Interviewer: The target is an SCP2 domain-containing protein from Actinomycetota: MVKKIKYLSDEWIEKLNSVAQSHKGLSEATNDIELVIEYRVIGETIIAWQIKINKGDIDISFRGDSEPDVWFETNLSTAVSLFEGKINPLTAIIEGTMDIGGDPRKLLEKSIVFEQLDNLFETIRPVTGINVR

The starting nanobody is: QVQLVESGGGLVRTGGSLRLSCAASGSSSSFFLFKWYRQAPGLQREWIATILTPELIGYASSVEGRFTGSRENEETVYLYLNNLEPEDTAVYYCEVYDSKERRRYWGQGTQVTVSS

The two are predicted to dock like this:
């Protein structure tokens, strides 16, 4: 029985980063892009993590000193639903369950990037546990 | 600092139409995220539309199919109010988020009154 990795844990971020660095679709979609995307999950504490894109090179980590170009902010329930593919991130922004900020044009005009990010999350989903301790 | 100008409200008969506009001005490098709200007498302010890009526009179920948002450019959005009913009577507000300043601004509101 394979033990699942807790969503938003250190191990989860390390695993997602490993998968992202070998993800050819995302690398190709971002070949001409320099972008720092930040995700903020608001609960008892704030968990902030980033996808750093440097012309096809992807680095995923918890927030350090890098200023994001674009950021998304949700509560935990919404973050889980987005991760599980149960709601569309654009719909969540439109309906107000996800806030967006920074310079959203840098990402919103890149539909292929959205597709490849969704694919990335889909790849890690089977090994991710939501309520794992 | 962003200045926000709303216009287009008025008195119309049931079944009539109006076009509301919202124009933001300020720092030229800002991305503006626009939302429309309304507040009927004695009620809480109600979200009715979000205009993210010219192609990405969302509506509350209460107005979907009758109201249409559009984005003319980075600084100007419209809300087309069609098939108006007396229950659409409210003050309509535009909210803009200025991504450069990281601040939200509200318009003064524009009154829409729908008569029988």
């Amino acid at each position: 029985m394979v033990k699942k990795i807790k969503y938003l844990s250190d191990e989860w971020i390390e695993k997602l980063n490993s998968v992202a660095q070998s993800h050819k679709g995302l690398s190709e979609a971002t070949n001409d892009i320099e972008l720092v995307i930040e995700y903020r999950v608001i609960g008892e504490t704030i968990i902030a993590w980033q996808i750093k894109i440097n012309k096809g090179d992807i680095d995923i980590s918890f927030r350090g000193d890098s200023e994001p170009d674009v950021w998304f902010e949700t509560n935990l329930s919404t973050a889980v639903s987005l991760f599980e593919g149960k709601i569309n991130p654009l719909t969540a922004i439109i309906e107000g369950t996800m806030d967006i900020g920074g310079d959203p044009r840098k990402l919103l005009e890149k539909s292929i990037v959205f597709e490849q990010l969704d694919n990335l999350f889909e790849t890690i989903r089977p090994v991710t546990g939501i309520n794992v301790r | 600092q962003v200045q926000l100008v709303e216009s287009g409200g008025g008195l119309v008969r049931t079944g009539g139409s109006l076009r509301l506009s919202c124009a933001a001005s300020g720092s030229s490098s800002s991305f503006f995220l626009f939302k429309w709200y309304r507040q009927a007498p004695g009620l809480q302010r109600e979200w009715i539309a979000t205009i993210l890009t010219p192609e990405l526009i969302g509506y509350a179920s209460s107005v979907e199919g009758r109201f249409t948002g559009s984005r003319e450019n980075e600084e100007t959005v419209y809300l087309y109010l069609n098939n108006l009913e007396p229950e659409d009577t409210a003050v309509y507000y535009c909210e803009v988020y200025d991504s450069k300043e990281r601040r939200r601004y509200w318009g003064q509101g524009t009154q829409v009154t729908v008569s029988s």

Designer: Every structure and outcome here is computed, with each verdict resting on a model's rating of the interface rather than on an experiment.

Interviewer: What does S30D+L56M do to the nanobody?

Designer: The pair is predicted to be tolerated, with no real gain, so the starting sequence remains the working design. In CDR1, S30 only grazes target R105, whereas D30 forms a salt bridge with it but sits near the like-charged target D103. In CDR2, M56 keeps leucine's contact with target L90 and adds I94. The pose shifts, and binder F32 gains contacts as S29 and F31 lose theirs, so the changes may cancel.

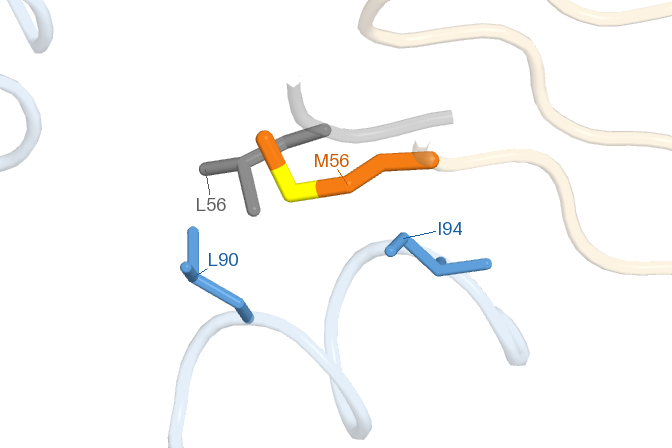
L56M is shown with the old side chain in gray, the new one in orange, and target L90 and I94 in blue. Dashes in these pictures mark polar contacts in a single prediction; a bond that most other predictions lack is treated as absent in the text.

Interviewer: What about T50L+L52Y, in CDR2?

Designer: Predicted affinity falls sharply. T50 rests against target I94 and hydrogen-bonds to its backbone, while L52 lies against target I93 and L108. The variant cannot be placed reliably. Losing the threonine hydroxyl or crowding this hydrophobic patch could be responsible.

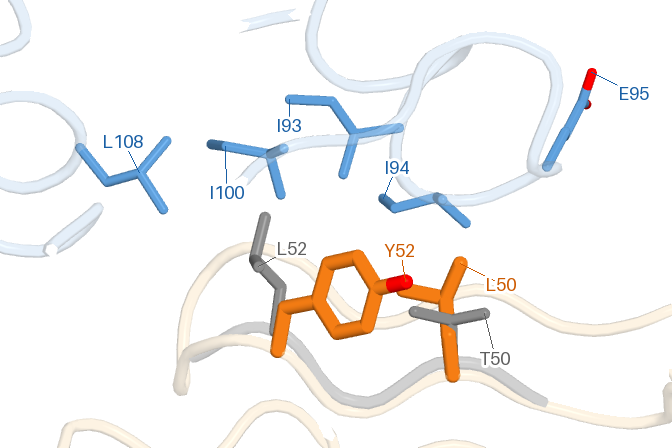
T50L+L52Y is overlaid on the working design's pose, with target I93, I94, E95, I100 and L108.

Interviewer: And E55R, in the same loop?

Designer: It is expected to help, and it joins the working design. Neither side chain makes a steady contact with the target, so contacts don't explain the gain. The charge reversal may improve longer-range electrostatics.

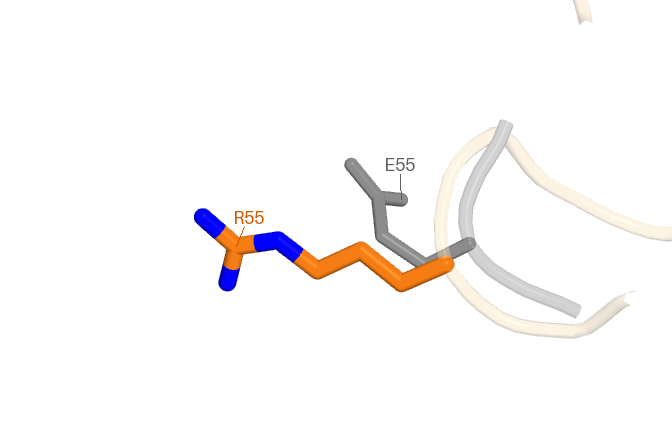
E55R is shown, with no target residue near enough to draw.

Interviewer: How does S30T fare?

Designer: It is predicted to bind worse, so serine stays. The light touch on target R105 disappears. Elsewhere, binder S99 gains contact with target G101, but F31 loses target L108, and Y97 and S99 lose hydrogen bonds to the target backbone. The branched threonine may disturb how the loops sit.

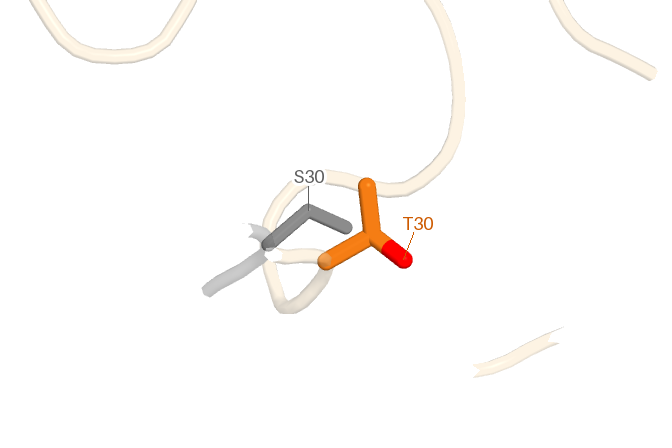
S30T is shown, with no target residue within drawing distance.

Interviewer: What happens next door, with F31Y?

Designer: Predicted affinity rises, and the replacement is kept. Phenylalanine lies against target P104, R105 and L108, and tyrosine retains only P104 and R105. No new contact accounts for the gain, though a hydroxyl-bearing ring may suit this partly polar surface.

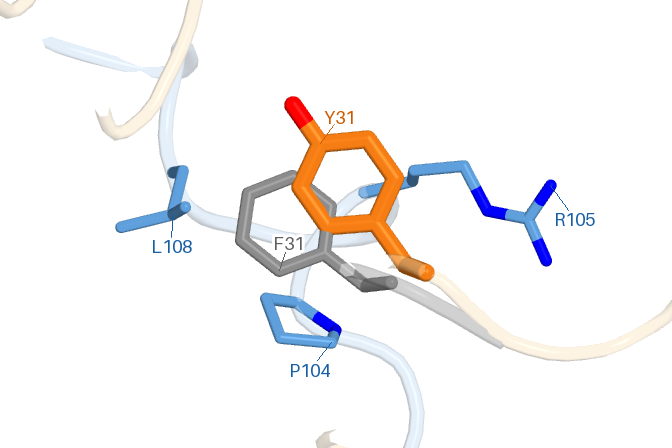
F31Y is shown with target P104, R105 and L108.

Interviewer: What does Y97G do in CDR3?

Designer: It is expected to hurt badly and is dropped. Tyrosine hydrogen-bonds to the backbone of target I100, while glycine makes no lasting contact. Removing the side chain probably costs an anchor and may loosen the loop.

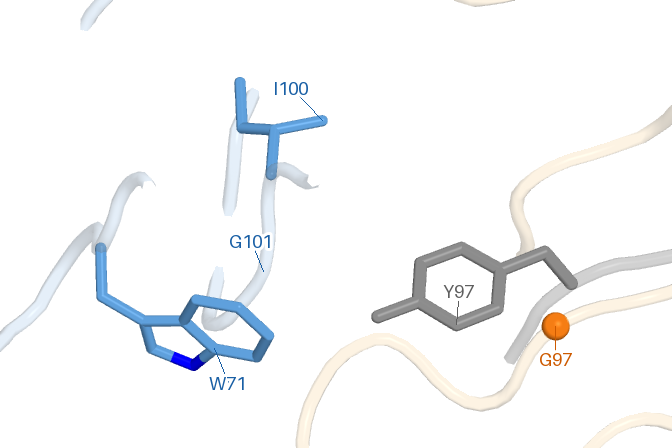
Y97G is shown with target W71, I100 and G101.

Interviewer: And L52I, in CDR2?

Designer: By the model, that variant is far less likely to bind, so leucine stays. L52 now meets target I93 and I94, but isoleucine reaches only I93, and binder S99 loses its backbone hydrogen bond with target G102. Both side chains are hydrophobic and equal in size, so the branch position seems to matter.

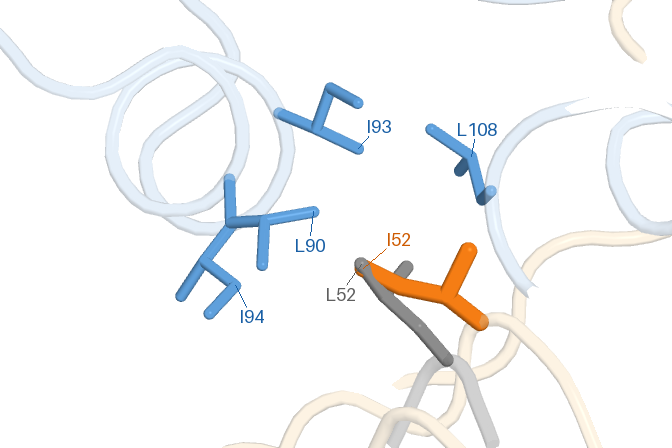
L52I is shown with target L90, I93, I94 and L108.

Interviewer: What about its neighbour, T53R?

Designer: It is predicted to be very damaging and is set aside. Threonine nestles against target L108 and E109 and hydrogen-bonds to E109. With arginine, the model finds no dependable arrangement. A positive charge might look attractive beside glutamate, but this spot probably lacks room for it.

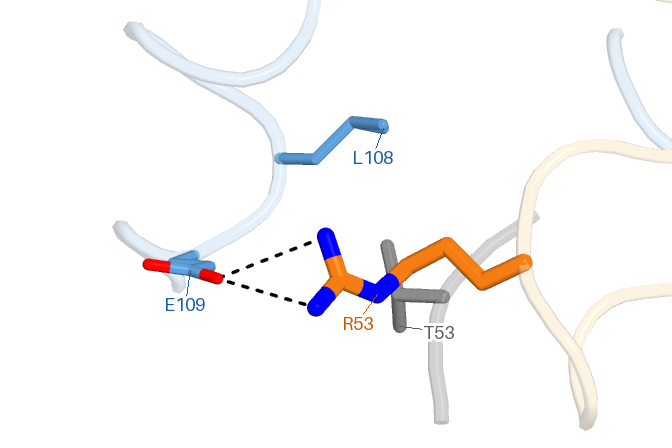
T53R is shown with target L108 and E109.

Interviewer: How does the step with R55E+L56F turn out?

Designer: Predicted affinity falls, and neither is kept. R55 now brushes target E109, which E55 does not. L56 touches target L90 and L108, whereas F56 keeps only L90, and the binder's framework W47 loses target I94. Undoing E55R plausibly contributes, but the phenylalanine's share is unknown.

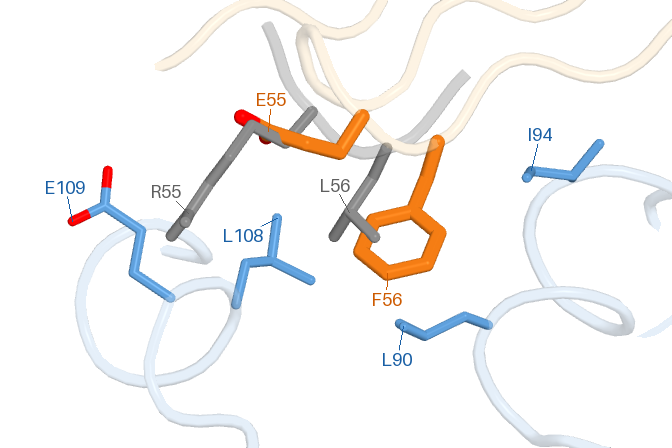
R55E+L56F is shown with target L90, I94, L108 and E109.

Interviewer: And R55D on its own?

Designer: It is predicted to bind much worse, so arginine remains. Only the faint contact with target E109 disappears, which hardly explains so large a drop. Repulsion from E109 is a reasonable inference, and it fits glutamate also trailing arginine here.

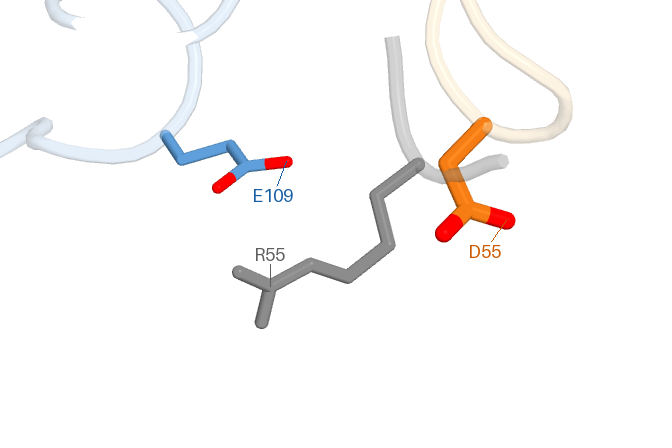
R55D is shown with target E109.

Interviewer: What does Y31R do in CDR1?

Designer: Predicted affinity falls steeply, and tyrosine is retained. Its ring lies against target P104 and R105, while the arginine variant has no trustworthy pose. Phenylalanine also fits here, so the site probably prefers an aromatic ring, and target R105 may repel another positive charge.

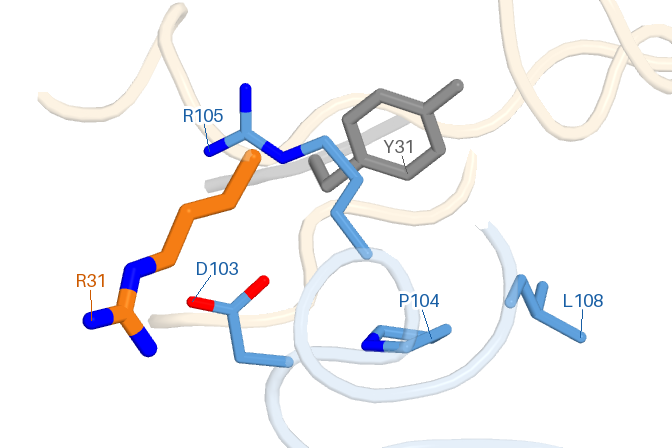
Y31R is shown with target D103, P104, R105 and L108.

Interviewer: How about T50S, in CDR2?

Designer: It is expected to hurt, so threonine stays. Serine keeps both the contact with target I94 and the hydrogen bond to its backbone, leaving the loss unexplained by contacts. Threonine's methyl group may fill space or hold the hydroxyl in position.

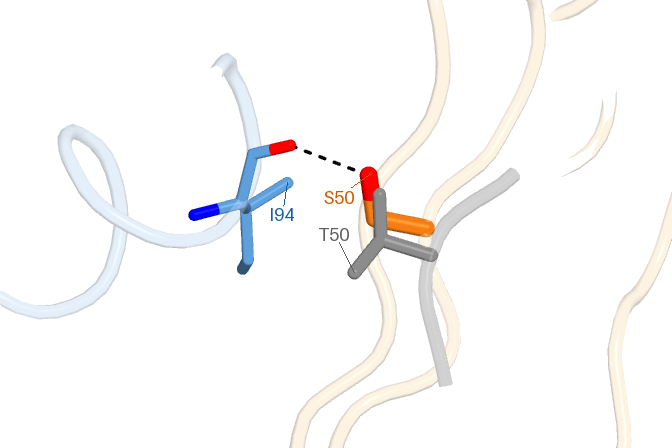
T50S is shown with target I94.

Interviewer: What comes of L56I+S99T?

Designer: The pair is predicted to be advantageous, and both enter the working design. In CDR2, I56 keeps target L90 and trades L108 for E109. In CDR3, T99 preserves the backbone-to-backbone hydrogen bond with target G102 and the contact with P104, but lacks serine's additional bond to G102. Branching near the backbone may steady either loop, though neither replacement can be credited separately.

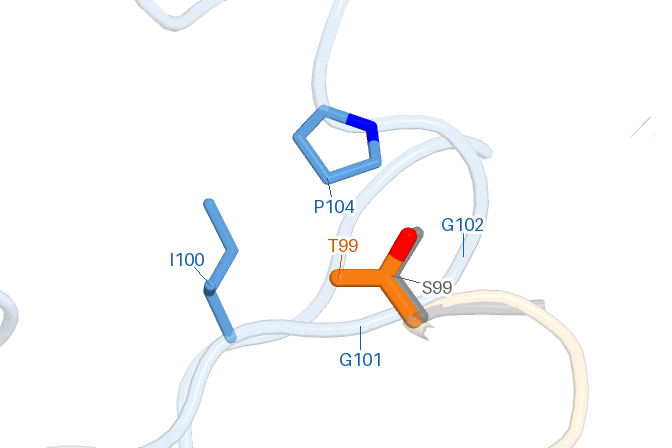
S99T is shown with target I100, G101, G102 and P104.

Interviewer: And R55G+T99Y?

Designer: The model makes binding far less likely, and both are discarded. By now R55 forms a salt bridge with target E109, and T99 sits against target G102 and P104. The variant cannot be positioned with confidence. Glycine removes the charge and tyrosine may be too bulky, so either could be the cause.

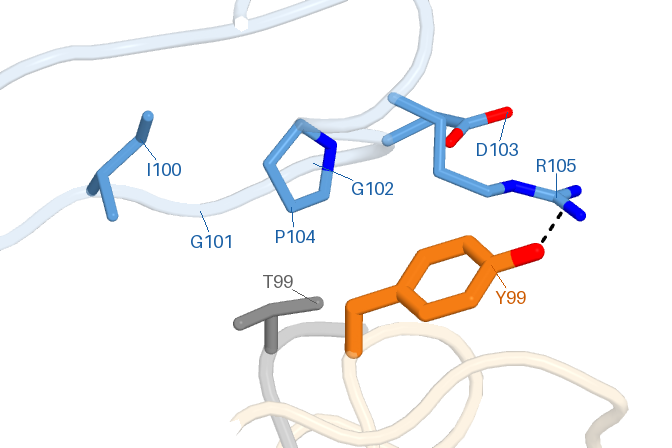
T99Y is shown with target residues I100 through R105.

Interviewer: What about P54V+Y97R?

Designer: It is predicted to bind far worse, leaving the working design unchanged. In CDR2, valine skims target E109 as proline does, and in CDR3, arginine keeps tyrosine's hydrogen bond to the target I100 backbone. Binder I56 and T99 gain contacts, but S29 loses its hydrogen bond to target R105, L52 loses target L108, and R104 loses its salt bridge with target D99. The damage may therefore be indirect, and it cannot be assigned to one replacement.

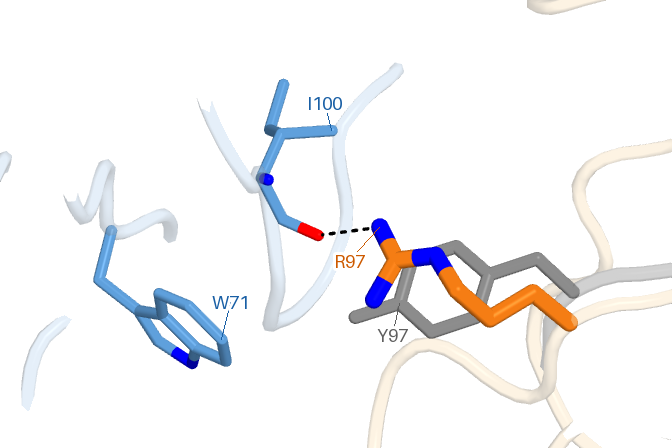
Y97R is shown with target W71 and I100.

Interviewer: Which design comes out best overall?

Designer: The one carrying F31Y+E55R+L56I+S99T, which is predicted to bind far better than the start and has a confidently modelled interface: QVQLVESGGGLVRTGGSLRLSCAASGSSSSYFLFKWYRQAPGLQREWIATILTPRIIGYASSVEGRFTGSRENEETVYLYLNNLEPEDTAVYYCEVYDTKERRRYWGQGTQVTVSS

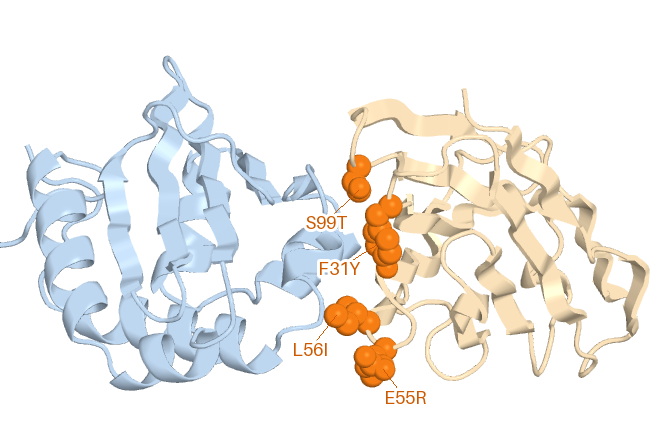
The whole final complex is shown with the target in pale blue, the binder in pale orange, and side chains that differ from the start as orange spheres.

Interviewer: So what does this target want from a binder?

Designer: The predictions favor a closely fitted CDR2 over the hydrophobic patch of target L90, I93, I94 and L108. That means threonine at binder position 50, leucine at 52 and an aliphatic side chain at 56. Beside target E109, they favor a compact hydrogen-bonding threonine at 53 and a positive arginine at 55.

They also favor tyrosine at 31 against target P104 and R105, with tyrosine at 97 and a small residue at 99 bonding to the target backbone at I100 and G102. Further modelled salt bridges, never varied directly, join binder E74 to target R105, binder R102 to target E73 and D99, and binder R104 to target D99.

The predictions argue against acids at 55, arginine at 31 or 53, and glycine at 97. Added bulk at 50, 52 or 99 is suspect too, though that evidence comes from paired replacements. Even S30T, T50S and L52I lower predicted affinity, so side-chain shape appears to matter alongside chemical class.